Supplementary Note: Stepwise substitution of an antibody Fv directed at a DUF2285 domain-containing protein

The target was a DUF2285 domain-containing protein from Sphingomonadaceae; the sequence modelled may be one domain of it. The binder was an antibody Fv, made of a heavy-chain and a light-chain variable domain.

Target sequence: MRIKMSEVMDVAPGVGTSVTDYDRRHLALYAALLDADAAQTCWREAAATLMHLDPSNEKAEVCWKSHLERARWIVGDGLADAVAMFGSGSASSA

Starting binder, heavy-chain and light-chain variable domains: VH: EVQLQQSGPELVKPGASVKMSCKASGYTSKSKTIHWVKQKPGQGLEWIGFIYIDTGVAKYNEKFKGKATLTSDKSSSTAYMELSSLTSKDSAVYYCARFKGGKGTRSYWGQGTTLTVSS VL: DVLMTQTPLSLPVSLGDQASISCRSSQSLVNSNGNNNLEWYLQKPGQSPKLLIYKASNLASGVPDRFSGSGSGTDFTLKISRVEAEDLGVYYCFQANENTVTFGGGTKLEIK

The predicted pose of the binder on its target:
Amino acid sequence: MRIKMSEVMDVAPGVGTSVTDYDRRHLALYAALLDADAAQTCWREAAATLMHLDPSNEKAEVCWKSHLERARWIVGDGLADAVAMFGSGSASSA
Amino acid sequence: EVQLQQSGPELVKPGASVKMSCKASGYTSKSKTIHWVKQKPGQGLEWIGFIYIDTGVAKYNEKFKGKATLTSDKSSSTAYMELSSLTSKDSAVYYCARFKGGKGTRSYWGQGTTLTVSS
Amino acid sequence: DVLMTQTPLSLPVSLGDQASISCRSSQSLVNSNGNNNLEWYLQKPGQSPKLLIYKASNLASGVPDRFSGSGSGTDFTLKISRVEAEDLGVYYCFQANENTVTFGGGTKLEIK
Repeated sequence: MRIKMSEVMDVAPGVGTSVTDYDRRHLALYAALLDADAAQTCWREAAATLMHLDPSNEKAEVCWKSHLERARWIVGDGLADAVAMFGSGSASSA
Repeated sequence: EVQLQQSGPELVKPGASVKMSCKASGYTSKSKTIHWVKQKPGQGLEWIGFIYIDTGVAKYNEKFKGKATLTSDKSSSTAYMELSSLTSKDSAVYYCARFKGGKGTRSYWGQGTTLTVSS
Repeated sequence: DVLMTQTPLSLPVSLGDQASISCRSSQSLVNSNGNNNLEWYLQKPGQSPKLLIYKASNLASGVPDRFSGSGSGTDFTLKISRVEAEDLGVYYCFQANENTVTFGGGTKLEIK
């Protein structure tokens, strides 16, 4: 899966209260990060292959950590907001 | 249920640093966020920043960069805030909080830590 | 940065009166779903803040139905239909976006 590198922030945006437009634009990345985490892929490999980061760069681990934390929030505390943002939008247009 | 227990009051001299703590319990999700909020006596609420306890990833209000440093200890589920180069302007009650998530209809706040900076 | 302006700063009332508090944001608080990401908090004397209303109009857990919220975009209102003694304190509006959390300046509800 190829993710637009120009839009990936050094630290994932969002302050933990609701789903954001950044989250919407990066759902594919979040899903890939969660899948890699479940498969016990090491963070260096996930960062390099999914986020196109240089794992030797000290900022790469922070970038990977923050996006994984955001992905975990989306499927946990943020799930109701995420379903409302993406699932109900097409249904509610009726 | 989420509970946030803050460290006790601090009395410090100008120019010093102080480190206060917020111990979190009762989280049911993998993502444990703690926000920090300042309230000067008789004044409103001001957001400092937040931290993910499990990874130590932090984000700051630009106003508090260089003043506040957020850290965490995953094993004790504790968030820390260090305030440096203290002046009387730093005297306040400092709260840690978990704001409402998508599922919940509650926010959770610690009891506050009173910091007094006195010469 | 998002600025949050509350009016009035102080609101003296008699018990049983209706109270109305306004909050204006410098930017729209509507997300791509059409939800208004605006919350209201009450801080009673000597206590930590407590959530009253989320998404502009939804009551938080345990909040009595004499409280209501309305508004959209940049202009929001909190109403109390019949003020009771336990409603006294400072009310704050609140937003959280991708980058920052902002509280309004507060409105002190007090008895005449």

Numbering runs sequentially along each chain as shown. Binder residues are given with their chain; the others belong to the target. All structures and effects described here were computed with a structure prediction model, and none has been confirmed by experiment.

The modelled site combined a loop running from Val11 to Thr20 with helical surface around Asp21 to Arg24, Lys65 to Trp73 and Leu79 to Ser88, plus a short turn at Gly76 and Asp77. It therefore offered small and nonpolar loop residues, exposed backbone, and a mixture of acidic and basic side chains. In the starting pose, heavy-chain His35, Trp47 and Phe50 and light-chain Val101 met Val15. Heavy-chain Thr55 and Tyr52 lay against Glu69, heavy-chain Arg98 formed a salt bridge with Asp77, and light-chain Lys55 formed one with Asp81. In each round, substitutions were made in the best design so far, called the template.

The first round paired heavy-chain Ser29Lys, in the first heavy-chain loop, with light-chain Ala96Leu, in the third light-chain loop. Ser29 had only grazed Asp77, whereas Ala96 had packed against Thr17. The comment attached to the pair: seems to hurt predicted binding, and by a large margin. The model gave no reliable placement for the complex, so no new contacts can be described. The greater bulk of leucine beside Thr17 may have contributed, although the pair was not separated. The starting design remained the template.

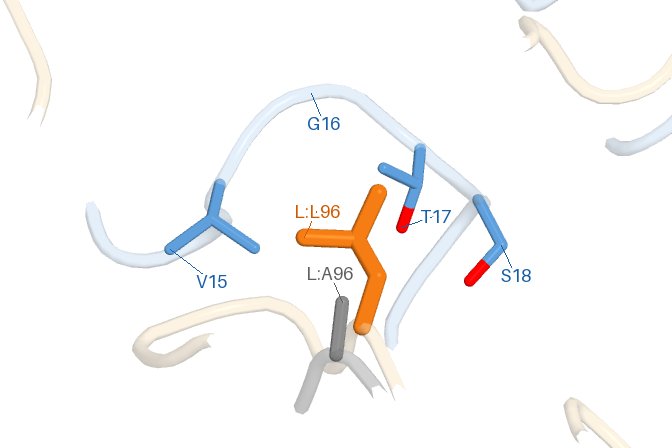
Close-up of light-chain Ala96Leu laid onto the earlier design's pose, with the old side chain gray, the new one orange and target residues Val15, Gly16, Thr17 and Ser18 blue. Here and below, any dashes link polar atoms that lie close in one sampled model; the discussion ignores those that don't recur across predictions.

The next round combined heavy-chain Arg98His and Lys100Arg with light-chain Asn33Ile. Arg98 had held the salt bridge with Asp77, Lys100 had lightly touched Gly16 and Thr17, and light-chain Asn33 had packed on Met85 while its side chain hydrogen-bonded to the backbone of Ala84. The predicted consequence for complex formation with the target: a large loss. The interface could not be placed with confidence. Histidine is largely uncharged at neutral pH, so a weakened attraction to Asp77 is a reasonable inference, but the three substitutions were not tested apart. The template was retained.

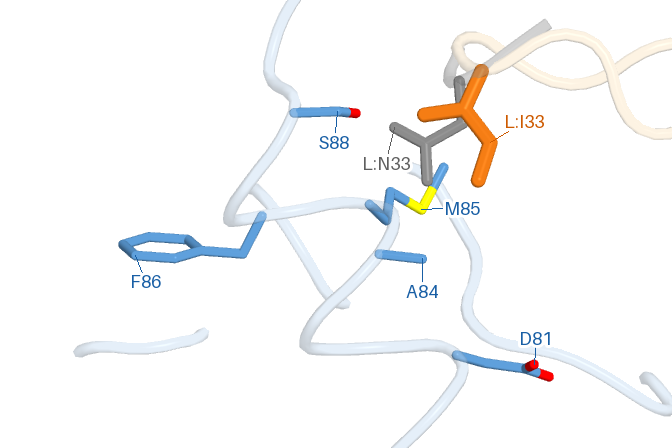
Close-up of light-chain Asn33Ile with target residues Asp81, Ala84, Met85, Phe86 and Ser88.

Three light-chain substitutions followed together: Asn33Leu, Asn37Tyr and Glu98Asp. Asn33 had the contacts just described and Asn37 had brushed Ser18. Glu98 had packed on Thr20, paired backbone to backbone with Gly14, and used its side chain to hydrogen-bond to the backbone of Tyr22. Scoring the trio suggested poorer predicted binding to the target, a plain decline. No dependable pose emerged. Aspartate keeps the negative charge of glutamate but is shorter, which may have cost reach at position 98; the other two changes could equally have mattered. The template did not change.

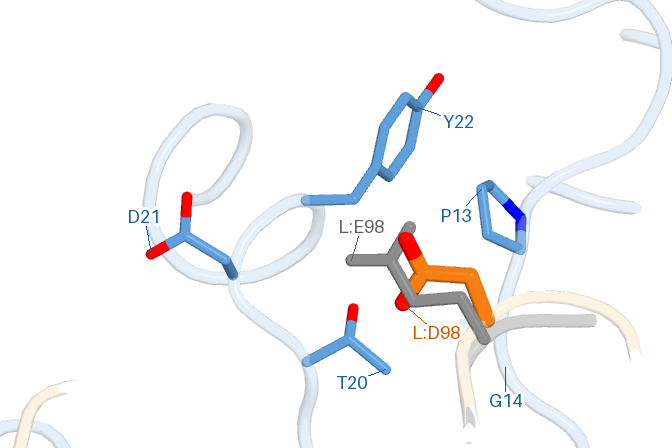
Close-up of light-chain Glu98Asp with target residues Pro13, Gly14, Thr20, Asp21 and Tyr22.

Heavy-chain Ser29Gly and Ser31Arg were then joined with light-chain Val101Leu. Ser29 had made slight contact with Asp77, Ser31 had packed on Trp73, and Val101 had packed on Val15. The comment attached to the trio: seems to hurt predicted binding severely. The modelled arrangement was too uncertain to read contacts from. Arginine is far larger than serine, and crowding near Trp73 is one possible cause, though the result belongs to the whole set. The starting design again stayed in place.

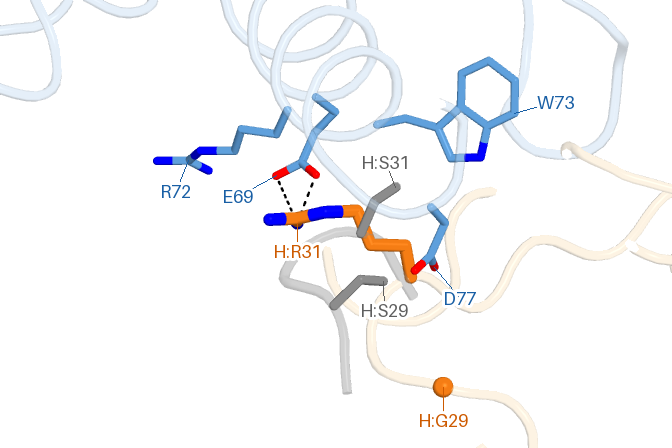
Close-up of heavy-chain Ser31Arg and Ser29Gly with target residues Glu69, Arg72, Trp73 and Asp77.

Two nonpolar residues of the second heavy-chain loop were exchanged in the following round, as Phe50Leu and Val57Ile. Phe50 had packed on Val15, and Val57 on Lys65 and Ser66. The predicted consequence for complex formation with the target: no appreciable difference. Leu50 still met Val15, while Ile57 kept both earlier contacts and added Val62. Both substitutions preserved nonpolar character, which probably explains why so little changed. The pair was not carried forward.

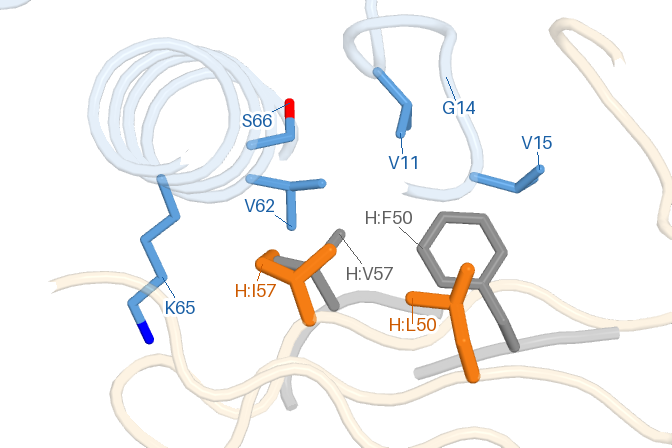
Close-up of heavy-chain Val57Ile and Phe50Leu with target residues Val11, Gly14, Val15, Val62, Lys65 and Ser66.

Heavy-chain Thr33Ile and Gly102Ser were next combined with light-chain Asn33Ile. Heavy-chain Thr33 had no steady target contact. Gly102, in the third heavy-chain loop, had paired with Asp77 through backbone alone, and light-chain Asn33 had contacted Ala84 and Met85. Scoring the trio suggested better predicted binding to the target, a plain improvement. Ser102 kept the backbone pairing, and its side chain added hydrogen bonds to the backbone of Asp77, Ala80 and Asp81, with packing on Gly78, Ala80 and Asp81. Light-chain Ile33 packed on Ala84 and Met85, and heavy-chain Ile33 lightly touched Val15 and Gly16. Light-chain Glu98 gained packing on Pro13, while heavy-chain Trp47 lost its contact with Val15. The hydroxyl that serine adds to glycine plausibly helped, but the three effects were not isolated. All three substitutions entered the new template.

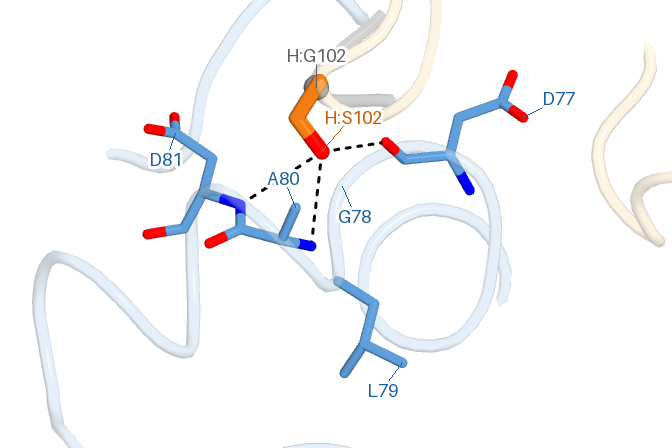
Close-up of heavy-chain Gly102Ser with target residues Asp77, Gly78, Leu79, Ala80 and Asp81.

On this template, heavy-chain Lys100Tyr and Lys103Tyr were introduced together. Lys100 had touched Gly16 and Thr17 lightly, and Lys103 had made similarly faint contact with Gly76, Asp77, Leu79 and Ala80. The comment attached to the pair: seems to hurt predicted binding greatly. No trustworthy pose was obtained. Such light contacts do not explain so large a decline, and the two positions were not tested separately. The template stood.

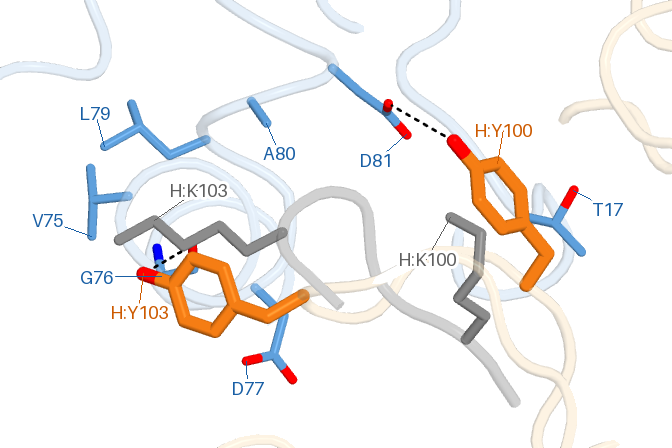
Close-up of heavy-chain Lys103Tyr and Lys100Tyr with target residues Thr17, Val75, Gly76, Asp77, Leu79, Ala80 and Asp81.

Heavy-chain Lys100Arg was then paired with light-chain Ala96Gly. Lys100 had its faint contacts with Gly16 and Thr17, and Ala96 packed on Thr17. The predicted consequence for complex formation with the target: a plain gain. Arg100 touched the same two residues as lightly as before, while Gly96 used its backbone to hydrogen-bond to Thr17. Elsewhere, the side chain of heavy-chain Ser102 gained a hydrogen bond to the backbone of Gly78, the backbone of light-chain Ser32 gained one to Arg24, and light-chain Ile33 also packed on Asp81. The small size of glycine may have favored the closer approach to Thr17, though the pair was not divided. Both substitutions were carried forward.

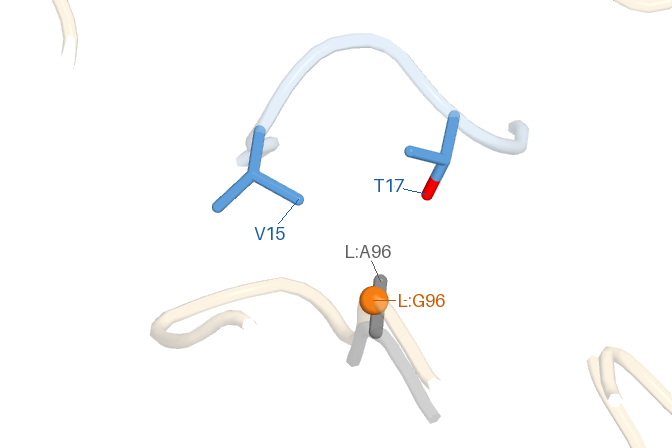
Close-up of light-chain Ala96Gly with target residues Val15 and Thr17.

Light-chain Val30Ser was examined alone. Val30, in the first light-chain loop, had no steady contact with the target. Scoring Val30Ser suggested much poorer predicted binding to the target. The complex could not be placed reliably. Contacts offer no explanation; valine may instead support the binder's own loop through its nonpolar side chain, which serine would not replace. Val30 was kept.

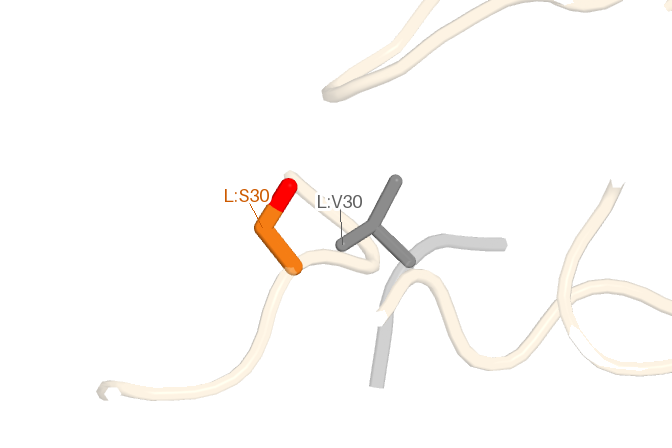
Close-up of light-chain Val30Ser, where no target residue is close enough to be drawn.

Heavy-chain Ser29Val was likewise a single substitution. Ser29 had only skimmed Gly76 and Asp77. The comment attached to Ser29Val: seems to hurt predicted binding, again by a wide margin. The model did not settle on a credible interface. The sparse contacts of the original serine do not account for the size of this effect. The template kept Ser29.

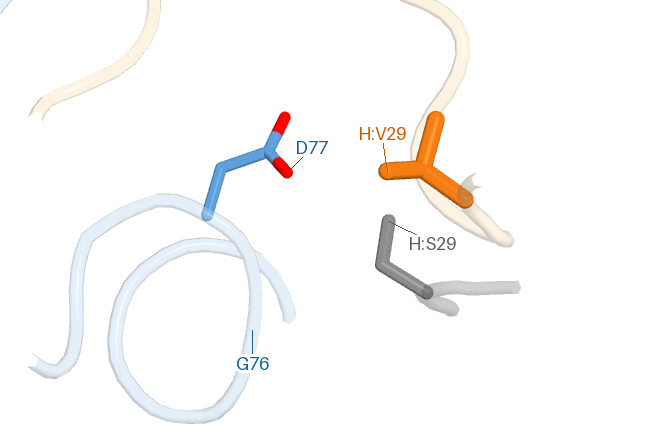
Close-up of heavy-chain Ser29Val with target residues Gly76 and Asp77.

Light-chain Glu98Thr was also made alone. In the current template, Glu98 packed on Pro13 and Thr20 and paired backbone to backbone with Gly14. The predicted consequence for complex formation with the target: a plain loss. Thr98 made only light contact with Gly14 and Val15. Neighboring light-chain Asn99 partly compensated, packing on Pro13 and using its side chain to hydrogen-bond to the backbone of Gly14. However, heavy-chain Lys30 and Ser31 no longer packed on Arg72, nor heavy-chain Thr55 on Lys65. Threonine is shorter than glutamate, which may explain the lost contact with Thr20. Glu98 was retained.

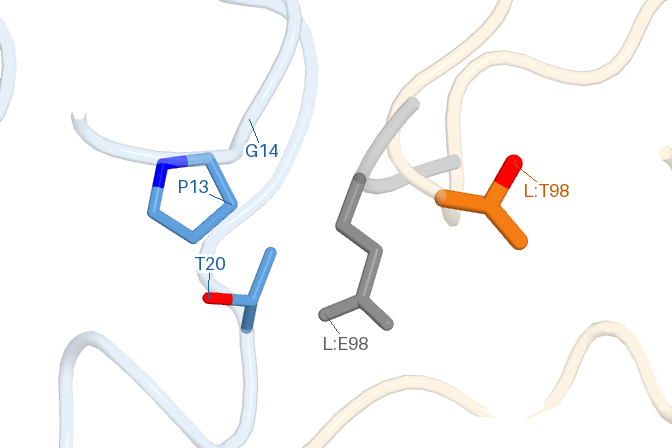
Close-up of light-chain Glu98Thr with target residues Pro13, Gly14 and Thr20.

A lysine was then placed in each chain, as heavy-chain Ser31Lys and light-chain Gly96Lys. Ser31 had packed on Arg72 and Trp73, and Gly96 had supplied its backbone hydrogen bond to Thr17. Scoring the pair suggested far poorer predicted binding to the target. No firm placement resulted. Lysine is much larger than serine or glycine, so crowding is a plausible inference at either position, without showing which dominated. The template was unaltered.

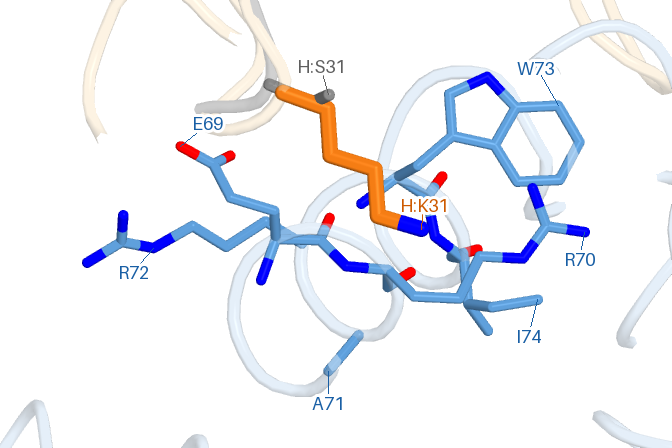
Close-up of heavy-chain Ser31Lys laid onto the earlier design's pose, with target residues Glu69, Arg70, Ala71, Arg72, Trp73 and Ile74.

Heavy-chain Phe50Leu returned in the next round, accompanied by heavy-chain Ser102Ile and light-chain Asn31Leu. Phe50 packed on Val15. Ser102 held its backbone pairing with Asp77 and its side-chain hydrogen bonds to the backbone of Asp77, Gly78, Ala80 and Asp81, and light-chain Asn31 hydrogen-bonded to Ser18. The comment attached to the trio: seems to hurt predicted binding heavily. The resulting pose was not dependable. Isoleucine and leucine cannot make the side-chain hydrogen bonds that serine and asparagine can, a likely factor, although the individual contributions remain unknown. None of the three was adopted.

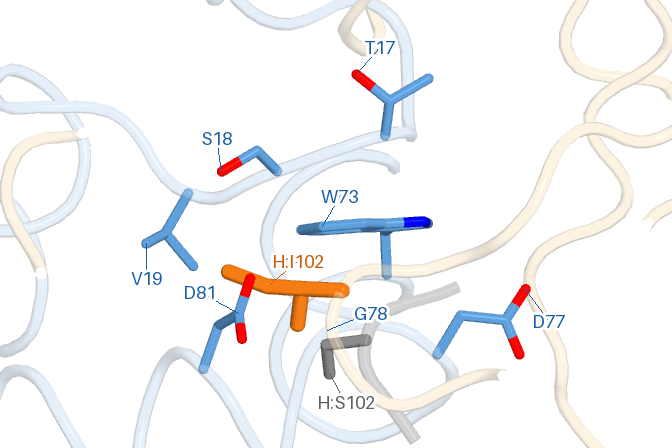
Close-up of heavy-chain Ser102Ile laid onto the earlier design's pose, with target residues Thr17, Ser18, Val19, Trp73, Asp77, Gly78 and Asp81.

Heavy-chain Ser31Tyr and Val57Glu were then combined. Ser31 had packed on Arg72 and Trp73, and Val57 on Lys65 and Ser66. The predicted consequence for complex formation with the target: a large loss. Confidence in the modelled interface was lacking. Tyrosine is much bulkier than serine, which may have been unfavorable beside Trp73, but Val57Glu could also have been responsible. Both original residues stayed.

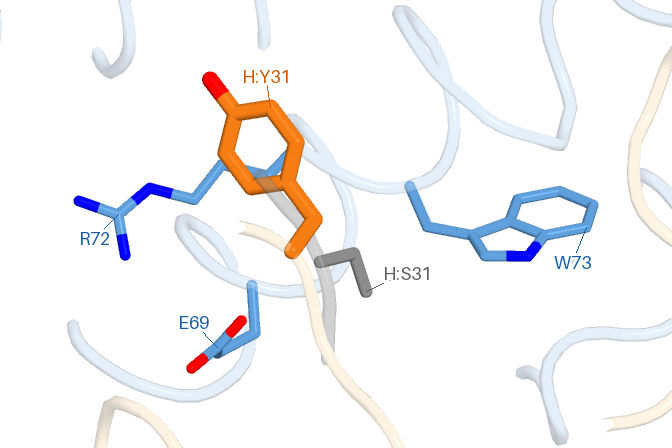
Close-up of heavy-chain Ser31Tyr laid onto the earlier design's pose, with target residues Glu69, Arg72 and Trp73.

Heavy-chain Val57Gly was next joined with light-chain Ile33Trp. Val57 retained its packing on Lys65 and Ser66, and light-chain Ile33 packed on Val19, Asp81, Ala84 and Met85. Scoring the pair suggested much poorer predicted binding to the target. The model could not define the new interface. Glycine lacks the nonpolar side chain with which valine had covered Lys65 and Ser66, a possible contributor alongside the much larger tryptophan. The template was not replaced.

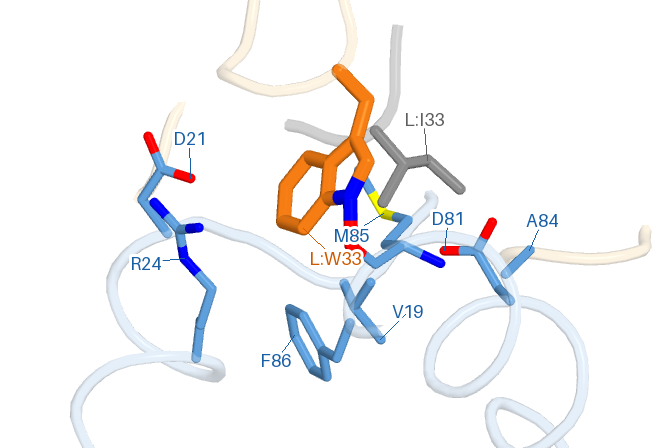
Close-up of light-chain Ile33Trp with target residues Val19, Asp21, Arg24, Asp81, Ala84, Met85 and Phe86.

Heavy-chain Ser29Lys was tested again, now with heavy-chain Tyr52Phe. Ser29 grazed Gly76 and Asp77, and Tyr52 packed on Glu69. The comment attached to the pair: seems to hurt predicted binding strongly. No stable reading of the contacts was possible. Phenylalanine lacks the hydroxyl of tyrosine, which may matter beside acidic Glu69, but this round did not separate that change from Ser29Lys. Ser29 and Tyr52 were preserved.

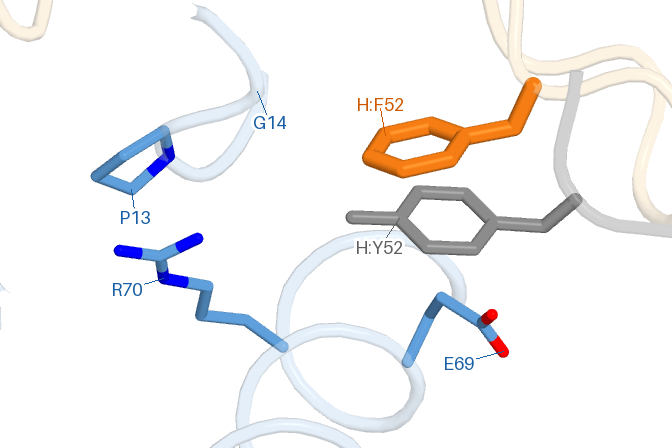
Close-up of heavy-chain Tyr52Phe with target residues Pro13, Gly14, Glu69 and Arg70.

Heavy-chain Phe50Glu was made alone. Phe50 had packed on Val15. The predicted consequence for complex formation with the target: a large loss. The complex had no well-supported pose. A negatively charged side chain is poorly matched to nonpolar Val15, the probable reason here. The template kept Phe50.

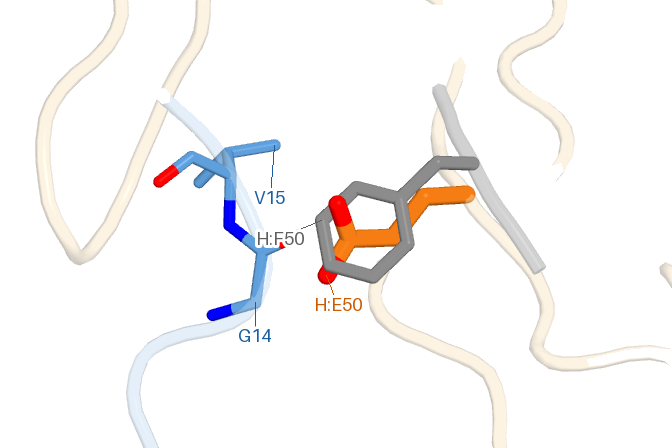
Close-up of heavy-chain Phe50Glu with target residues Gly14 and Val15.

Heavy-chain Lys103Pro was a further single substitution. Lys103 had lightly touched Gly76, Asp77 and Ala80. Scoring Lys103Pro suggested better predicted binding to the target, a plain improvement. Pro103 itself had no steady target contact. Nearby, heavy-chain Arg98 added packing on Asp77, and the side chain of Arg100 gained a hydrogen bond to the backbone of Thr17 and a salt bridge with Asp81. Ser102 lost its contacts with Gly78 and its hydrogen bond to the backbone of Asp81. Proline is more rigid than lysine, so the benefit may have come indirectly, through the loop. Lys103Pro was accepted into the template.

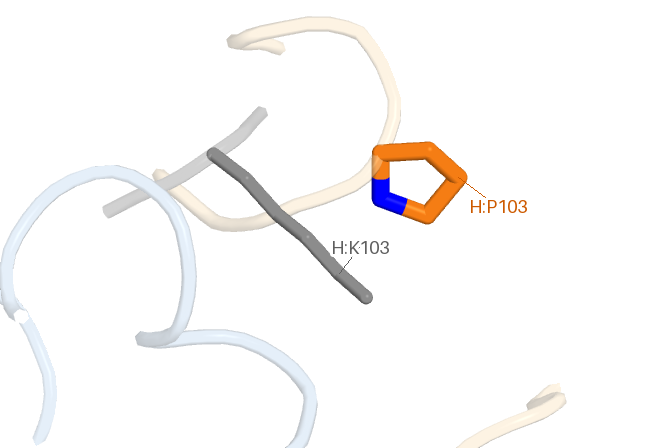
Close-up of heavy-chain Lys103Pro with the old binder laid onto the new pose, where no target residue is close enough to be drawn.

This last template was the best design overall, and its predicted binding was far better than that of the starting binder. It carried heavy-chain Thr33Ile, Lys100Arg, Gly102Ser and Lys103Pro with light-chain Asn33Ile and Ala96Gly.

Final binder, heavy-chain and light-chain variable domains: VH: EVQLQQSGPELVKPGASVKMSCKASGYTSKSKIIHWVKQKPGQGLEWIGFIYIDTGVAKYNEKFKGKATLTSDKSSSTAYMELSSLTSKDSAVYYCARFRGSPGTRSYWGQGTTLTVSS VL: DVLMTQTPLSLPVSLGDQASISCRSSQSLVNSIGNNNLEWYLQKPGQSPKLLIYKASNLASGVPDRFSGSGSGTDFTLKISRVEAEDLGVYYCFQGNENTVTFGGGTKLEIK

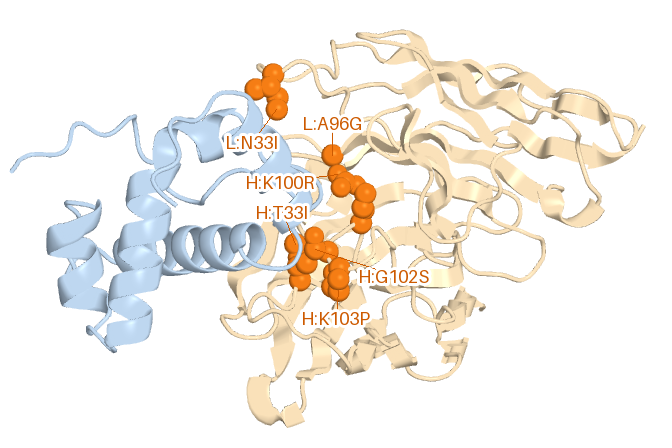
The whole final complex, with the target pale blue, the binder pale orange and the side chains that differ from the start shown as orange spheres.

Taken together, the predictions favored a binder that placed nonpolar side chains against Val15 and matched charge along the acidic patch at Asp77 and Asp81. At heavy-chain position 50, phenylalanine served well, leucine was tolerated in one pair, and glutamate alone was strongly unfavorable. Heavy-chain Arg98 and Arg100 and light-chain Lys55 supplied positive charge to the acidic patch; the round containing Arg98His fared badly, though not in isolation. Between the arginines and Pro103, a small polar residue at heavy-chain position 102 appeared useful for reaching exposed backbone.

Against the Lys65 to Trp73 helix, the predictions favored valine or isoleucine at heavy-chain position 57, tyrosine at 52, threonine at 55 and a small serine at 31; every round with a larger residue at 31 declined, always alongside another change. On the light chain, glutamate at 98 was supported by the single-substitution loss with threonine. Glycine at 96 and isoleucine at 33 belonged to improved combinations, whereas bulkier residues at 96 appeared only in declining ones. Heavy-chain Ser29 and light-chain Val30 were best left alone, even though their contacts do not show why. The main things to avoid were charge against Val15, bulk near Thr17 or Trp73, and the assumption that a residue with little target contact can be changed freely.